The target was a DUF2007 domain-containing protein from Flavobacteriaceae.

Target sequence: MTDSNFIKVYTGNFAVVKRIAIELNALDINPIIKDQSESAILGGFGGTLAPDFQEVFVHEDELERATEIINKVTKELKS

Starting antibody Fv, numbered sequentially along each chain: VH: QVQLQQSGTELKKPGASVKISCKATGYNYPYRTAEWIKQRPGHGLEWIGEIIPATDNENYNENFKGKATFTANTSSNTVYMQLSSLTSEDSAVYYCAREGAKGYEKYWGQGTLVTVSA VL: DIVMTQSQKFMSTSVGDRVSVTCKASQNIGNYLAWYQEKPGQSPKTLIYSATNRHSGVPDRFTGSASGTDFTLTITNVQSEDLAEYFCQQLNVLPYTFGGGTKLEIK

All structures and effects on binding described here came from computation, not from experiment.

With VL Asn53→Ser applied, predicted binding was maintained. Neither side chain at this CDR-L2 position held a steady contact with the target, so the starting sequence remained the working design.

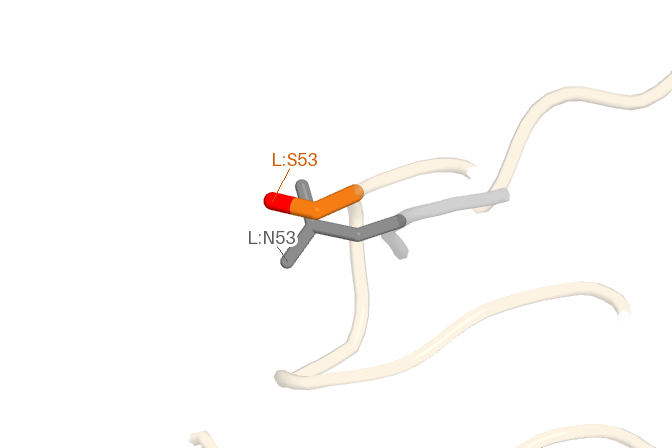
VL Asn53→Ser, with no target residue near enough to draw; close-ups show old side chains in gray, new ones in orange and target residues in blue. Here and below, any dashes link polar atoms that lie close in one sampled model; the text goes by what most predictions agree on, which may be fewer bonds.

If VL Leu94→Glu were made, the model suggested, binding would be compromised. This CDR-L3 leucine had rested against target Phe53 and hydrogen-bonded through its backbone to target Gln36. The variant could not be placed reliably and was dropped. A carboxylate was probably a poor partner for the aromatic ring.

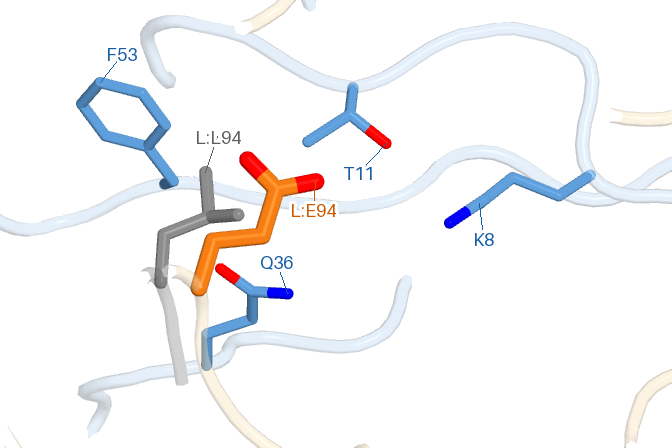
VL Leu94→Glu with target Lys8, Thr11, Gln36 and Phe53.

When VL Asn92→Trp was introduced, binding was predicted to weaken. The CDR-L3 asparagine had hydrogen-bonded to target Lys34 through both backbone and side chain. Tryptophan gave no dependable binding geometry, perhaps because its rigid bulk fitted badly at this polar spot, and it was not kept.

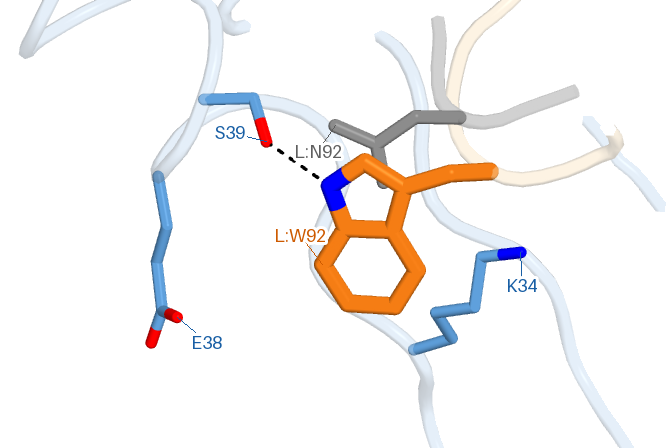
VL Asn92→Trp with target Lys34, Glu38 and Ser39.

With VL Asn92→Lys applied, computed binding was enhanced, and this became the working design. The contacts did not explain the gain. Lysine only grazed target Asp35 and Gln36, while VL Tyr32 lost its packing on target Lys34 and VL Tyr96 its hydrogen bond to target Glu55. A flexible positive side chain may simply have suited the nearby acidic residues.

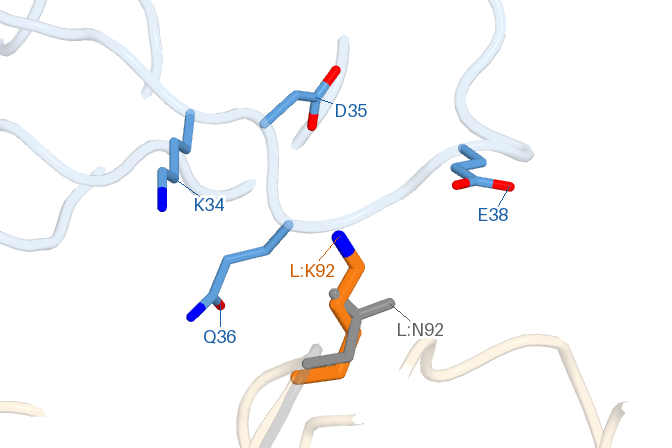
VL Asn92→Lys with target Lys34, Asp35, Gln36 and Glu38.

If VL Leu94→Ile were made, predicted binding would be essentially untouched. Isoleucine preserved the backbone bond to target Gln36 and the packing on target Phe53, and also leaned on that glutamine. Elsewhere, VH Asp56 gained a salt bridge to target Lys78. Either hydrophobic side chain apparently served, and leucine stayed.

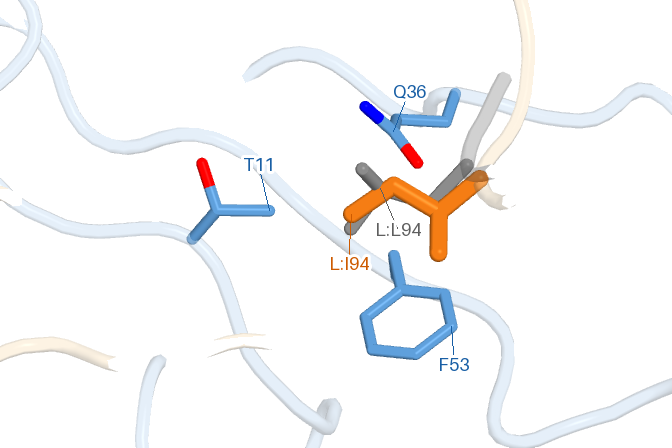
VL Leu94→Ile with target Thr11, Gln36 and Phe53.

When VH Gly103→Thr was introduced, modelled binding weakened. The CDR-H3 glycine had no steady contact, whereas threonine packed against target Thr2 and hydrogen-bonded to the backbone of target Asp3. VH Tyr104 also reached target Thr2. These additions did not account for the decline, but the loop may have needed glycine's conformational freedom. Glycine was retained.

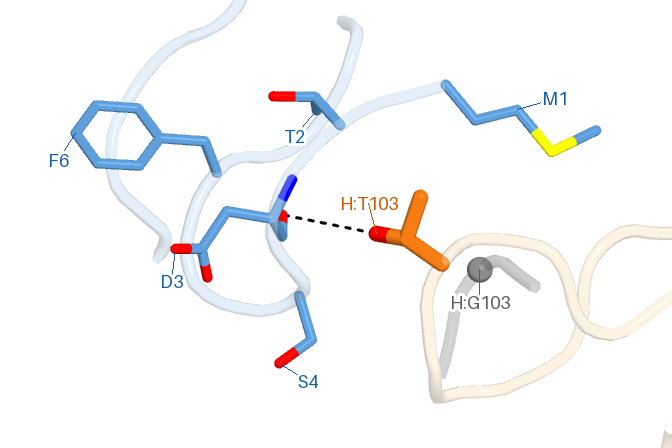
VH Gly103→Thr with target Met1, Thr2, Asp3, Ser4 and Phe6.

With VH Tyr31→Phe, Arg32→Leu and Ile52→His applied together, predicted binding was sharply reduced. In CDR-H1, the tyrosine had lain against target Leu63 and Thr67, and the arginine against target Ile7. The CDR-H2 isoleucine had covered target Val9. The model found no convincing arrangement for the variant, which was discarded. Disturbing this largely hydrophobic patch was a plausible cause, though no single mutation could be blamed.

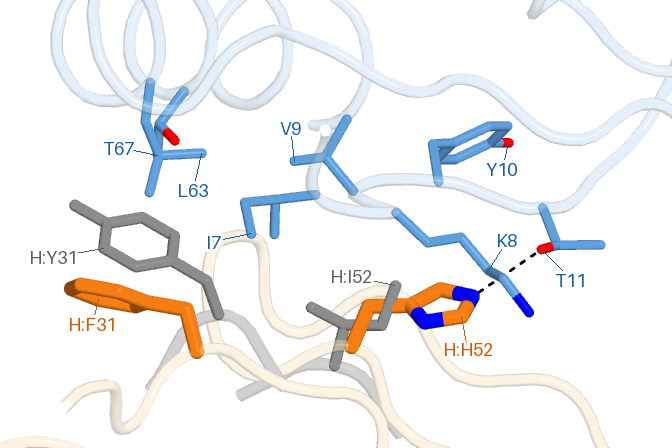
VH Ile52→His and Tyr31→Phe with target Ile7 through Thr11, Leu63 and Thr67.

If VH Glu99→Leu, VH Gly100→Met and VL Leu94→Ile were made together, binding was expected to improve, and all three entered the working design. In CDR-H3, position 99 stayed out of steady contact, and the new methionine just brushed target Ile7. VL Ile94 kept the backbone bond to target Gln36 but packed there instead of on target Phe53.

The binder also shifted on the target. VH Thr33 now packed against target Lys8, and VH Glu50 formed a salt bridge with that lysine and a hydrogen bond to target Thr11. The isoleucine had been neutral alone, which hinted that the CDR-H3 pair helped reseat the binder, but their separate contributions were unknown.

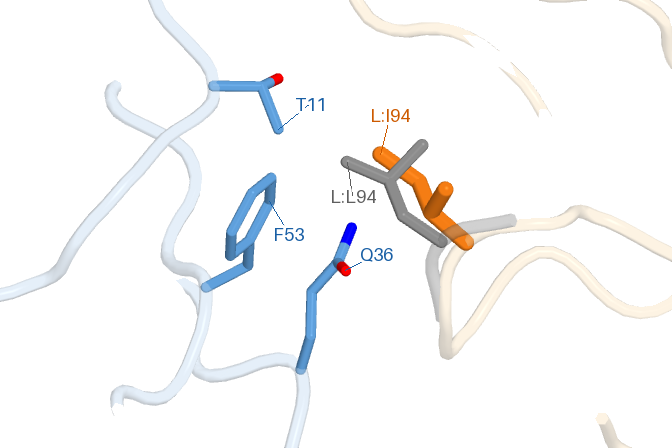
VL Leu94→Ile, one of the three mutations, with target Thr11, Gln36 and Phe53.

When VL Leu91→Ile was introduced, binding was predicted to decline. This CDR-L3 position kept its backbone bond to target Lys34, but VH Tyr104 lost its hydrogen bond to that residue and VH Lys102 lost its packing on target Ile32. Branching closer to the backbone may have nudged the neighbouring CDR-H3, so leucine remained.

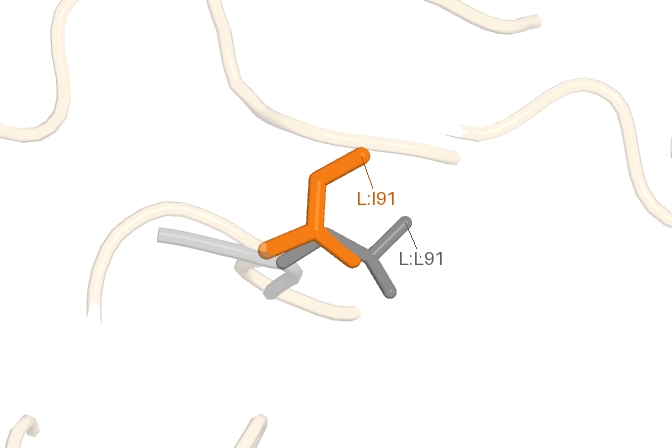
VL Leu91→Ile, with no target residue close enough to show.

With VH Glu50→Gln applied, computed binding was greatly reduced. The CDR-H2 glutamine still hydrogen-bonded to target Lys8 and Thr11, but could not form the salt bridge. Despite new CDR-H1 contacts, backbone bonds disappeared between VH Ala54 and target Asn71, VH Lys102 and target Phe6, and VL Ile94 and target Gln36. Since the two side chains are nearly the same shape, the charge probably anchored the interface. Glutamate stayed.

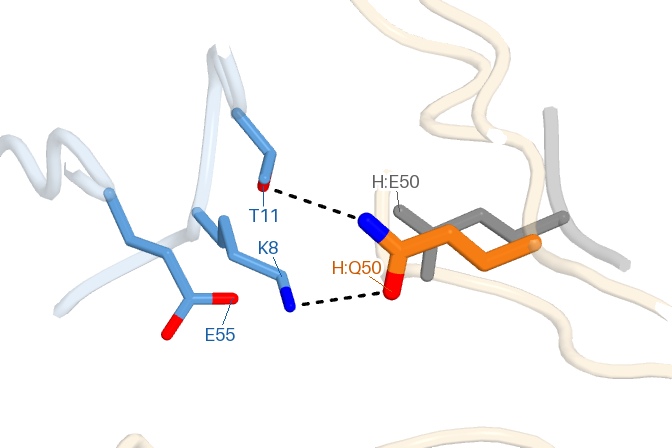
VH Glu50→Gln with target Lys8, Thr11 and Glu55.

If VH Tyr29→Arg were made, modelled binding would be compromised. The CDR-H1 tyrosine had no steady target contact, and arginine only skimmed target Glu60. Some packing appeared elsewhere, but the backbone bonds from VH Ala54 to target Asn71 and VH Lys102 to target Phe6 were lost. The tyrosine, which was kept, may have supported the loop's shape.

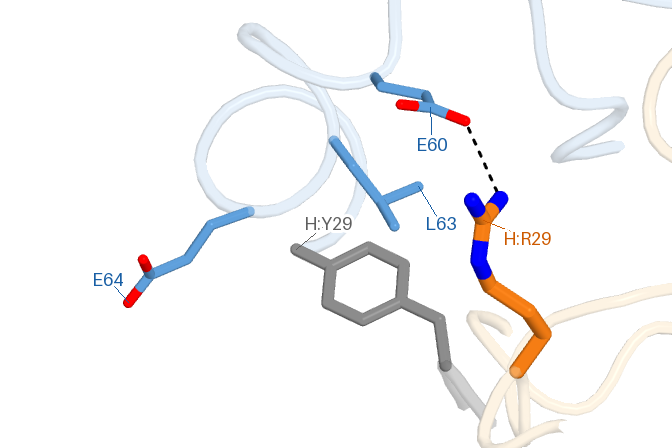
VH Tyr29→Arg with target Glu60, Leu63 and Glu64.

When VL Val93→Glu was introduced, binding was predicted to strengthen, and the mutation joined the working design. The CDR-L3 valine had packed on target Gln36, whereas glutamate made only glancing contact with target Lys34 and Glu55. The benefit seemed to come through its neighbours. VL Lys92 traded a hydrogen bond to the backbone of target Asp35 for a salt bridge, VL Ile94 moved from target Gln36 to Phe53, and VL Tyr96 gained a hydrogen bond to target Lys8.

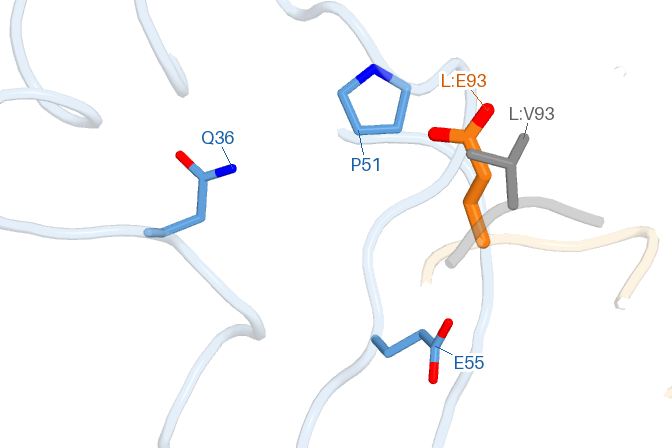
VL Val93→Glu with target Gln36, Pro51 and Glu55.

With VH Ala54→Pro applied, predicted binding fell steeply, and the variant was set aside. The CDR-H2 alanine had packed on target Thr67 and bonded through its backbone to target Asn71. Proline touched target Leu63 instead, and VH Lys102 lost its backbone bonds to target Asp3 and Phe6. Proline lacks an amide hydrogen and constrains the backbone, either of which could have upset this turn.

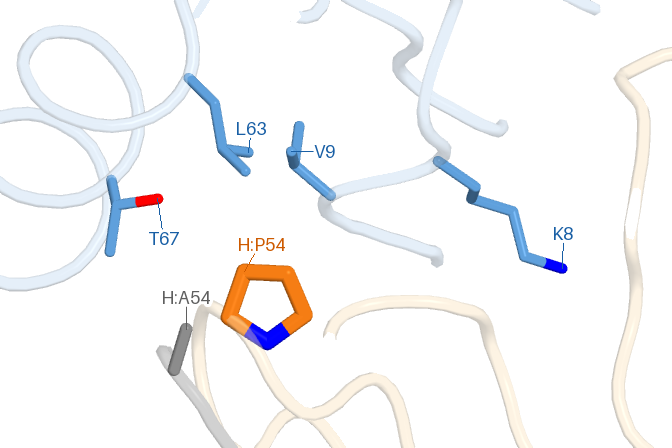
VH Ala54→Pro with target Lys8, Val9, Leu63 and Thr67.

If VH Pro30→Lys were made, binding was expected to be about the same. Neither residue at this CDR-H1 position engaged the target steadily, and the working design kept proline.

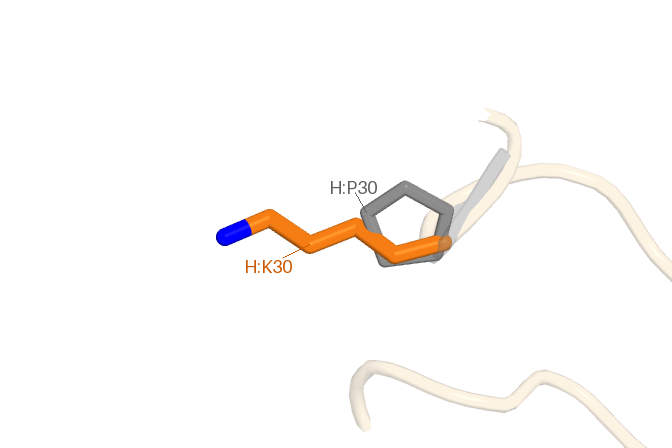
VH Pro30→Lys, with no target residue within drawing range.

When VL Glu93→Tyr was introduced, computed binding weakened. Tyrosine found no lasting contact, and both the salt bridge from VL Lys92 to target Asp35 and the hydrogen bond from VL Tyr96 to target Lys8 vanished. Both had arrived with glutamate, supporting the idea that it helped arrange CDR-L3. Glutamate was retained.

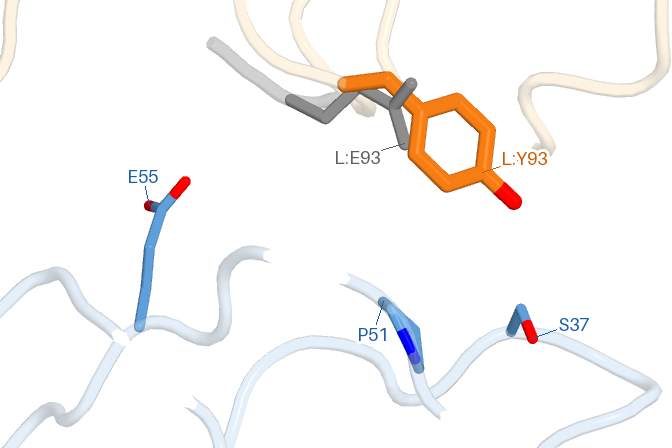
VL Glu93→Tyr with target Ser37, Pro51 and Glu55.

With VH Thr55→Ser applied, predicted binding was maintained. Serine preserved this CDR-H2 position's hydrogen bond to the backbone of target Val9 but gave up packing on target Thr67 and Ile70. The hydroxyl thus seemed to matter more than the methyl group. Threonine stayed.

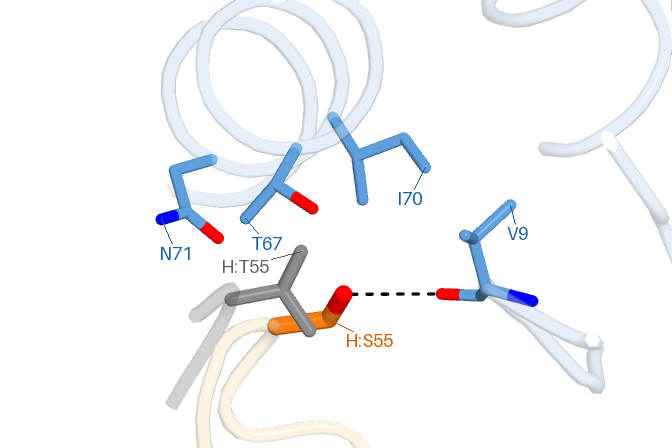
VH Thr55→Ser with target Val9, Thr67, Ile70 and Asn71.

The best design overall carried VH Glu99→Leu and Gly100→Met with VL Asn92→Lys, Val93→Glu and Leu94→Ile. Its interface was modelled with confidence, and its predicted binding was far better than at the start.

Final design: VH: QVQLQQSGTELKKPGASVKISCKATGYNYPYRTAEWIKQRPGHGLEWIGEIIPATDNENYNENFKGKATFTANTSSNTVYMQLSSLTSEDSAVYYCARLMAKGYEKYWGQGTLVTVSA VL: DIVMTQSQKFMSTSVGDRVSVTCKASQNIGNYLAWYQEKPGQSPKTLIYSATNRHSGVPDRFTGSASGTDFTLTITNVQSEDLAEYFCQQLKEIPYTFGGGTKLEIK

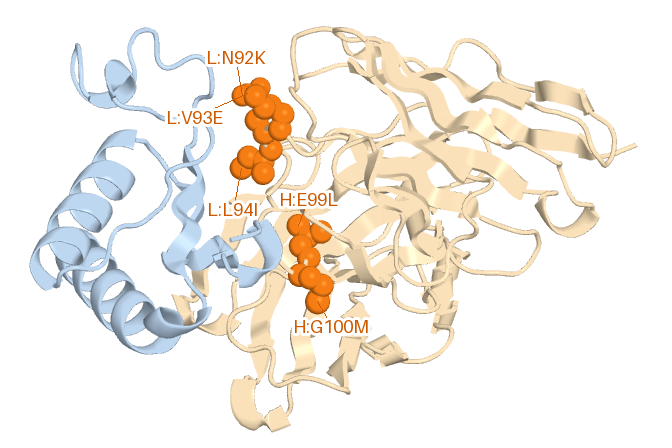
The final complex, with the target in pale blue, the binder in pale orange and side chains that differ from the start as orange spheres.

Taken together, the predictions favored a binder that gripped the target strand from Phe6 to Thr11, above all with a negative charge at VH 50 facing target Lys8. Around it, VH Tyr31, Arg32 and Ile52 supplied packing, VH Ala54 a backbone bond to target Asn71, and VH 55 a small hydroxyl side chain. In CDR-H3, VH Lys102 held target Asp3 and Phe6, and VH Tyr104 held target Lys34 and Glu55. Leucine and methionine at VH 99 and 100 were favored as part of a combination. In CDR-L3, the preference was for leucine at VL 91, lysine at 92 facing target Asp35, glutamate at 93, and leucine or isoleucine at 94 near target Phe53.

The models argued against neutralizing VH Glu50, putting proline at VH 54, changing VH 31, 32 and 52 together, and placing tryptophan at VL 92, tyrosine at VL 93 or glutamate at VL 94. They also favored keeping VH Tyr29 and Gly103, even though neither held the target directly.